# Side-chain swaps in a minibinder against a DjlA N-terminal domain protein

The binder covers a mostly helical surface of its target, a co-chaperone DjlA N-terminal domain-containing protein from Alphaproteobacteria. Proline, tyrosine, methionine and leucine side chains form a nonpolar patch there, bordered by acidic residues, arginines and a serine-containing loop.

Target sequence: MFNSFFKKKIKNREKNISTLDENVFTIACILVEAALIDENFGSEEKKIITKIIKNNFKLNNIKEIQEVIERAVKSCKESSDLITFTRKIKQNWSIDKRIEVIEMLWKVCLVDGVLEPYEDMLIRRVSGLIYVDDKNRNIAKINALKKLDTYK

Starting binder, 66 residues: SREELRRFWARGEAAWDEISARVPPERLEEAKGFLFDSLRGAARSGAHDDESVEAVIELSRALADQ

Here is the predicted structure of the unmutated complex.
């Protein structure tokens, strides 16, 4: 018989070690909301969000990032509540970090050069929930566009 | 359908702009939050036909006028 206690303890520690922190999961949920404009969350949306998360958090483990994104997709489809996802950001994150969240949203929404109505409304809603004013939301947009241009 | 959802959200965006222009600053987040959250809930439940979006918008307008 396998030592199930020892395997379970090792599995739990590896899960905790390989699990990205709660902040990355929260961001993944917010970005996935922007990509779930229709019923299909596809590989193209997953690739874009993976890149944004990798670059913003300076992470190297692509599989872990994609696993977090898959968990975020399930959460958003089951019963995501933007107030719940944004509460920790509002309460605990600096203004500069909160503006970076909005910049990441702009990157997801503007990657193909077309802004859908849902995406614009979502960015404005999240901005209000995390106390990013209209001026800083627009600055984040300009910064996102500049950074998307460097991917040519 | 994807086209129906785009039309749904386009109508929602127009209502968002209308409500933002009518509501005093101290009520903006409440009114805009109600509209967005109600539209999102309707869309996720599959209620994204023209009648459903209009019902949400009418309710949002009524709240905004209080």

All structures and effects on binding described here are a computational model's estimates, and none has been measured. Swaps always refer to the binder, and each design is built on and compared with the best design so far.

## Helix 1 along the nonpolar patch

The W9S variant's predicted engagement with the target fades sharply. In the starting design, W9 of binder helix 1 rests against target Y118 and M121. With serine there, the binder has no reliable placement. A small polar side chain probably leaves bare the surface that the broad indole ring covers.

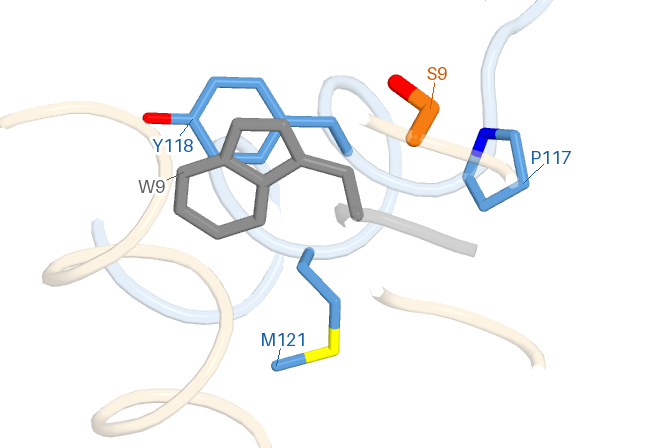
W9S beside target P117, Y118 and M121, with the old side chain in gray, the new one in orange and target residues in blue. Dashes in these pictures mark polar contacts in a single prediction; the text follows the consensus of the predictions, so the two can differ.

D17Q is predicted to be about equivalent to the starting design. Binder D17, further along helix 1, forms a salt bridge with target R124. The neutral glutamine finds no lasting partner, and binder W16 also loses contact with target R125. The bridge appears to contribute little, as is common for ion pairs that compete with water. The swap is not kept.

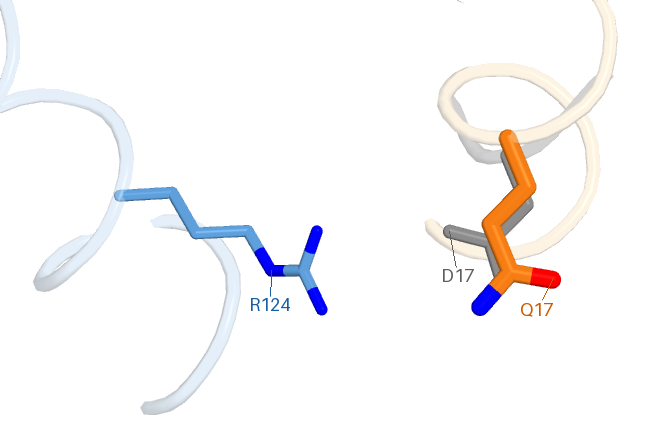
D17Q shown with target R124.

For W9R, the computed binding verdict is much worse. The tryptophan that lies against target Y118 and M121 becomes a long, charged residue, and the modelled complex turns uncertain. Given the serine result, length alone seems unable to replace a flat, largely nonpolar ring.

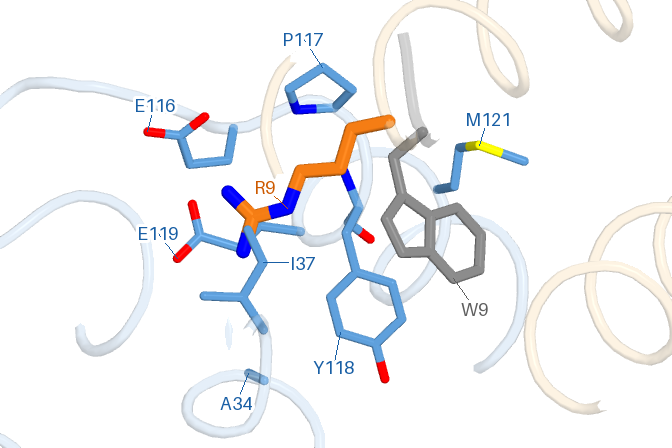
W9R overlaid on the earlier design's pose, near target I37, E116, P117, Y118 and M121.

## Both helices and the charged border

With E13G/G33K, engagement is expected to fall steeply. Binder E13 on helix 1 lies against target P117 and M121, near the like charge of D120, while binder G33 on helix 2 just grazes target R125. The variant yields no dependable arrangement. Glycine may loosen helix 1 and give up packing, and lysine may crowd or repel R125, but the two effects cannot be separated.

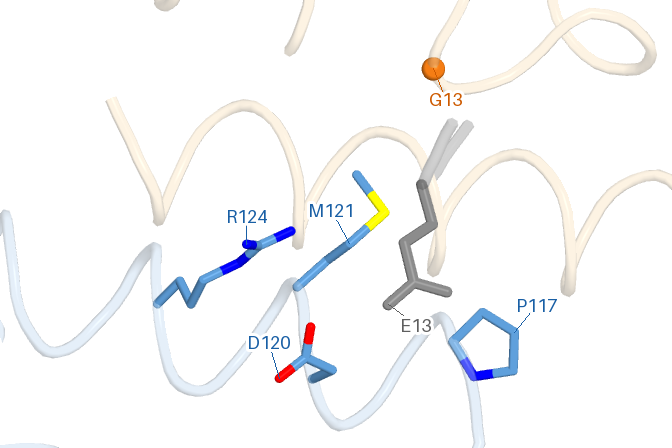
E13G overlaid on the earlier design's pose, with target P117, D120, M121 and R124.

Against the starting design, E29W/R40V is predicted to be far worse. Both positions lie on helix 2. Binder E29 only brushes target R125 and G128, whereas binder R40 forms a salt bridge with target E33 and hydrogen-bonds to target S80. The new contacts cannot be read with confidence. Valine lacks arginine's polar groups and suits helices poorly, and tryptophan adds bulk at the interface edge, so either could be responsible.

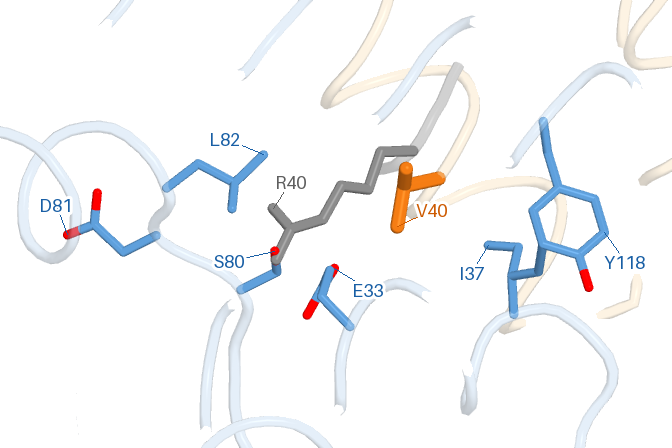
R40V among target E33, I37, S80, D81, L82 and Y118.

Modelled binding worsens greatly with R2Y. Near the start of helix 1, binder R2 pairs with D38 in a target loop. Tyrosine cannot supply that positive charge, and the binder no longer settles into a clear position. This suggests that the ion pair helps anchor the end of the helix.

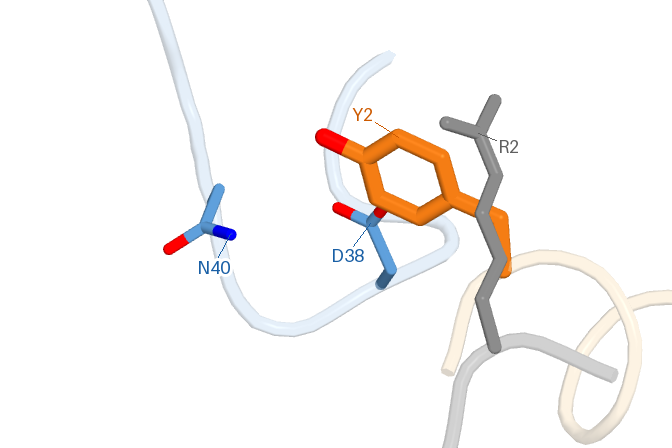
R2Y overlaid on the earlier design's pose, beside target D38 and N40.

The W9I variant's computed engagement drops heavily. Isoleucine keeps the position facing target Y118 and M121 hydrophobic, yet no trustworthy complex results. Nonpolar character alone therefore seems insufficient, and the patch probably needs the reach and flat face of the indole.

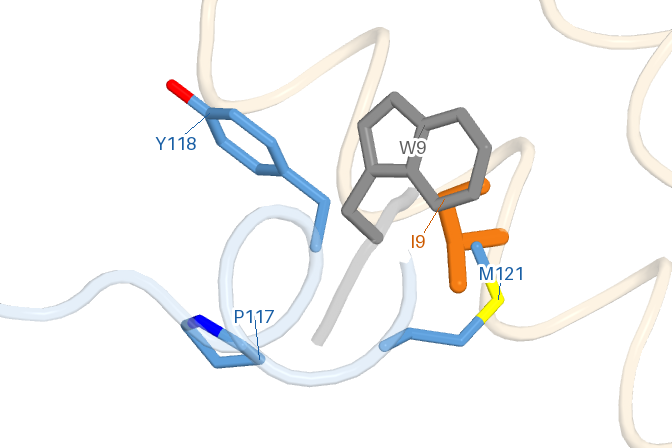
W9I facing target P117, Y118 and M121.

R6K/D37E comes out far below the starting design in predicted binding. Binder R6 on helix 1 forms a salt bridge with target E116, and binder D37 on helix 2 does so with target R125. Both swaps conserve charge, but the docking becomes uncertain. Geometry may matter at one or both sites, since lysine lacks arginine's planar hydrogen-bonding group and glutamate is longer than aspartate.

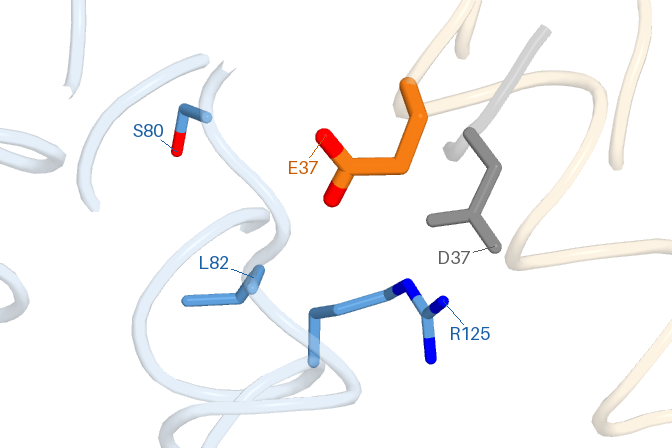
D37E with target S80, L82 and R125.

The predicted verdict for E13D/R40L is roughly steady binding. Compared with glutamate, binder D13 keeps contact with target M121 and stays near D120, but leaves P117 and gains a salt bridge with R124. Binder W9 now reaches target P117. Binder L40 gives up the arginine's bonds to target E33 and S80 and only skims S80 and Y118. Those bonds thus appear dispensable, although gains on helix 1 could be masking a cost. Neither swap is carried forward.

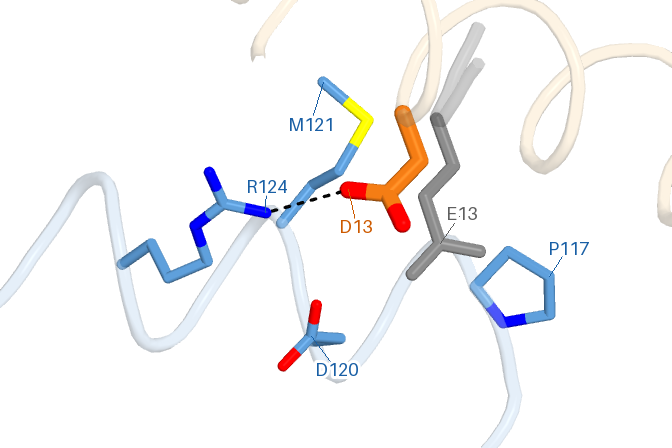
E13D beside target P117, D120, M121 and R124.

## The nonpolar center and the flanking loops

Engagement is expected to weaken severely with G33Y/F36W. Binder F36 on helix 2 nestles among target L82, Y118, M121, L122 and R125, and binder G33, a turn away, lightly touches R125. Enlarging both leaves the binder without a convincing fit. Overcrowding is a plausible cause, though neither swap is tested alone.

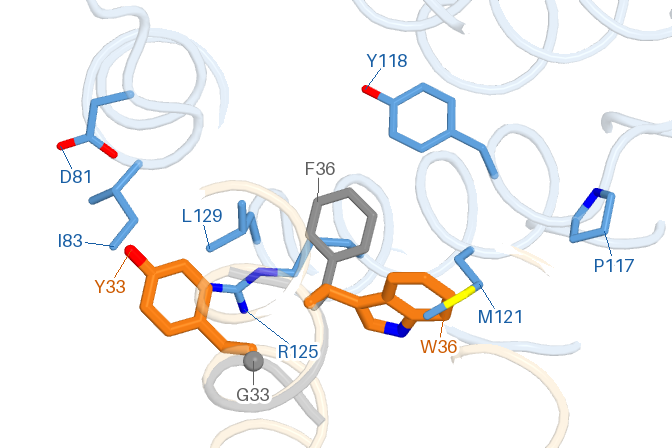
G33Y/F36W overlaid on the earlier design's pose, with target residues including Y118, M121, R125 and L129.

Relative to the starting design, R44Y is computed to be far worse. Binder R44 on helix 2 forms a salt bridge with target E33 and a hydrogen bond to the backbone of target C76. With tyrosine, the placement is unreliable. An uncharged, rigid ring presumably cannot serve both partners as the arginine does.

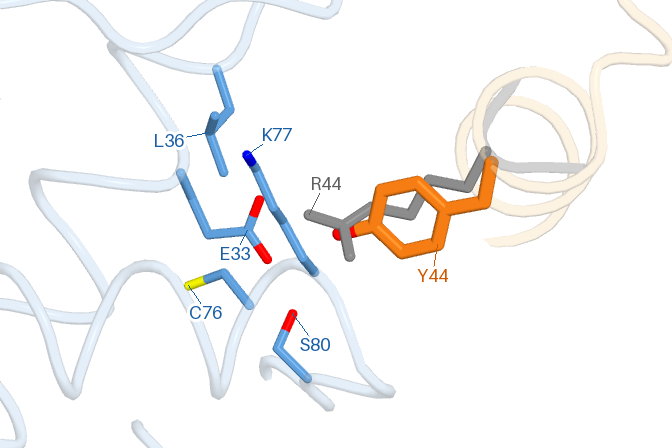
R44Y overlaid on the earlier design's pose, near target E33, L36, C76, K77 and S80.

For W9I/R44E, the modelled verdict is much poorer binding. The design removes the indole from target Y118 and M121 and puts a negative charge where binder R44 meets target E33. No well-defined complex emerges. Because W9I alone already causes a large loss, this design says little about R44E itself.

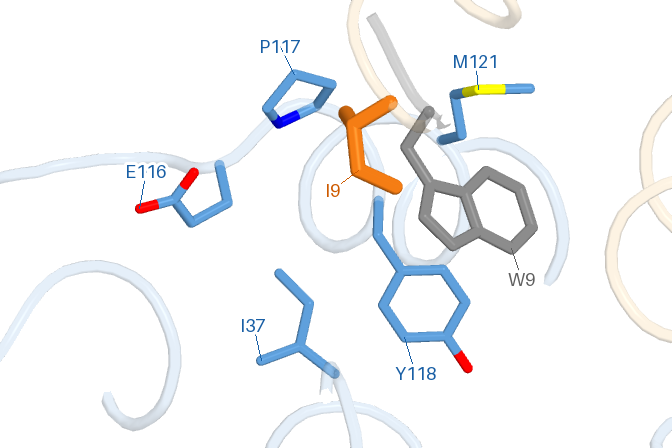
W9I from the paired swap, overlaid on the earlier design's pose with target I37, E116, P117, Y118 and M121.

The R6A variant's predicted engagement falls away sharply. Alanine removes the salt bridge to target E116, and the binder's position becomes doubtful. Since alanine favors helices, the lost interaction is a likelier cause than a disturbed fold. The result also makes R6K a plausible contributor to the earlier R6K/D37E loss, without clearing D37E.

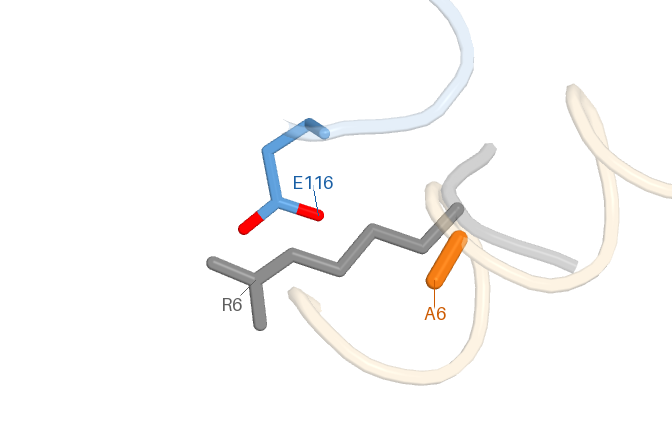
R6A shown with target E116.

R44D is predicted to bind far less well than the starting design, which is still the best design so far. Aspartate is much shorter than the arginine that reaches target E33 and the C76 backbone, and it shares the charge of E33. The variant has no credible docking. Together with R44Y, this points to a need for a long, positive hydrogen-bond donor.

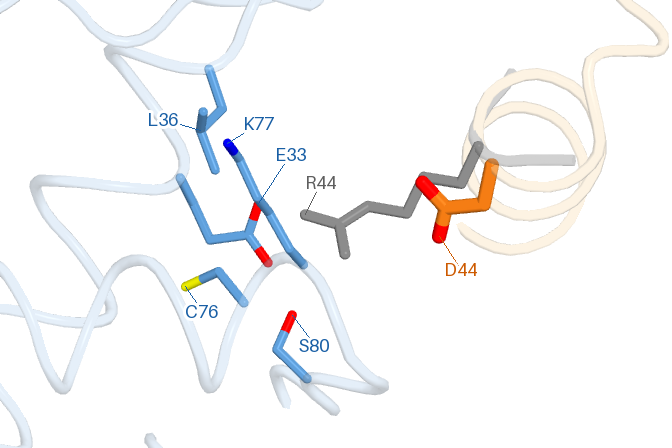
R44D overlaid on the earlier design's pose, near target E33, L36, C76, K77 and S80.

## The target helix from P117 to G128

The computed binding verdict for K32E is an improvement. Binder K32 on helix 2 has no persistent target contact, whereas E32 lies along target R124 and forms a salt bridge with it. Elsewhere, binder R44 gains a hydrogen bond to the backbone of target S79 and contact with S80, while binder W16 loses its contacts with target M121, R124 and R125. The charge reversal probably helps by giving R124 a complementary partner, although the accompanying shifts may also count. K32E is kept and becomes the best design so far.

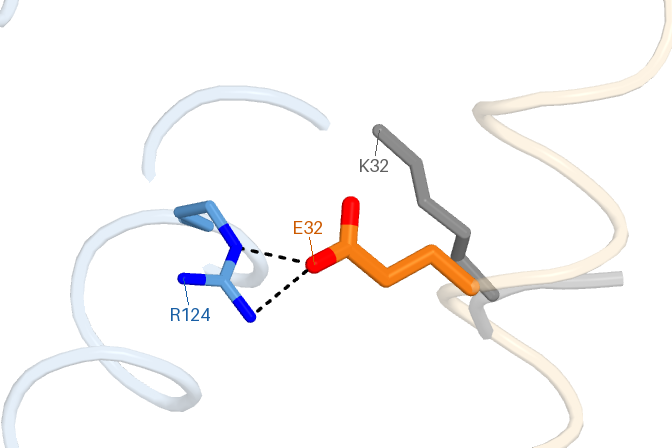
K32E shown with target R124.

Adding E13R/R40N to the K32E design is predicted to strengthen engagement. Binder E13 sits near the like charge of target D120, and R13 turns that into a salt bridge. It keeps contact with target M121, though it leaves P117 and lies near the positive R124. Binder N40 gives up the arginine's bonds to target E33 and the S80 backbone, along with its contact with L82, and only grazes S80 and Y118. Binder L35 gains contact with target M121, and binder R44 loses its hydrogen bond to target S79.

Matching the charge of target D120 is an appealing explanation, with binder E32 perhaps offsetting the repulsion from target R124, but neither swap is isolated. Both are carried forward.

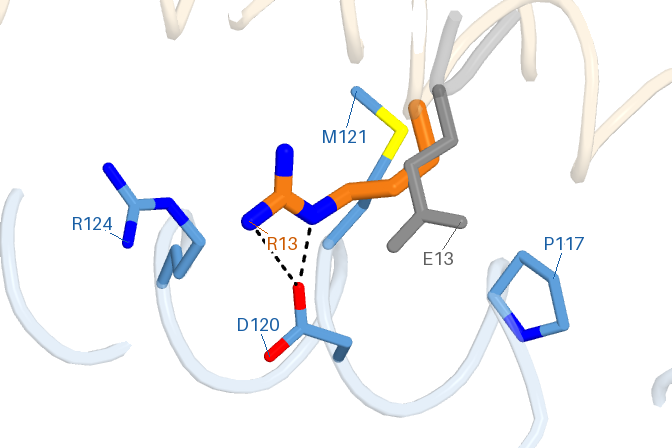
E13R beside target P117, D120, M121 and R124.

Against this new best design so far, W9Q/E29M is computed to be far worse. Binder W9 by now covers target P117, Y118 and M121, and binder E29 rests against target G128. The variant cannot be placed reliably. Loss of the indole is the likelier cause, given the single swaps at position 9, although a cost from E29M is not excluded.

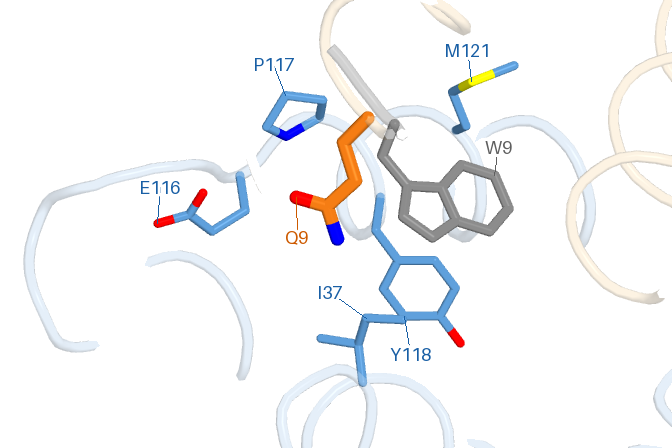
W9Q overlaid on the earlier design's pose, with target I37, E116, P117, Y118 and M121.

## The interface as a whole

The best design overall carries E13R/K32E/R40N. It is predicted to bind far better than the starting design, and its interface is modelled with confidence.

Final binder sequence: SREELRRFWARGRAAWDEISARVPPERLEEAEGFLFDSLNGAARSGAHDDESVEAVIELSRALADQ

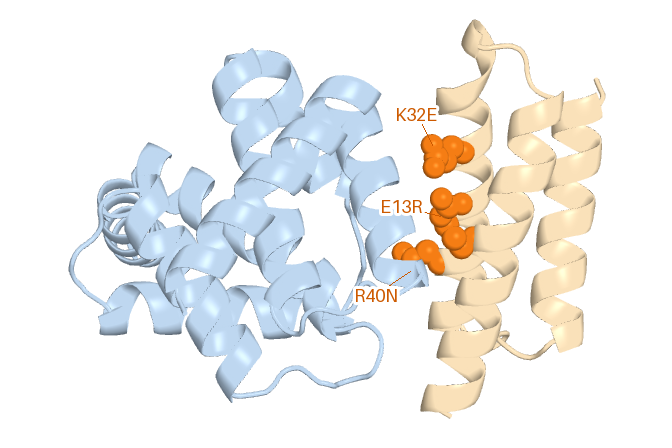
The whole final complex, with the target in pale blue, the binder in pale orange and the side chains changed by E13R/K32E/R40N as orange spheres.

The predictions favor a binder with an aromatic center. Binder W9 covers target P117, Y118 and M121, and serine, arginine and isoleucine each fail to replace it. Binder F36 sits among target L82, Y118, M121, L122 and R125, while binder A10 touches target P117 and binder L35 and L39 meet target M121. Enlarging binder positions 33 and 36 together is disfavored, and both designs that replace G33 fare badly, though each carries another swap.

Around that center, the predictions favor arginines at binder positions 2, 6 and 44, facing target D38, E116 and E33 respectively. Removing the positive charge from any of them brings a large predicted loss. An acidic residue at binder position 32 suits target R124. The best design also pairs binder R13 with target D120 and binder D37 with target R125, although their separate contributions are untested. The salt bridges of binder D17 and R40 appear more negotiable. Overall, the modelled target prefers a binder that keeps its aromatic packing and anchoring arginines, avoids extra bulk at the center, and meets the charged border with opposite charges.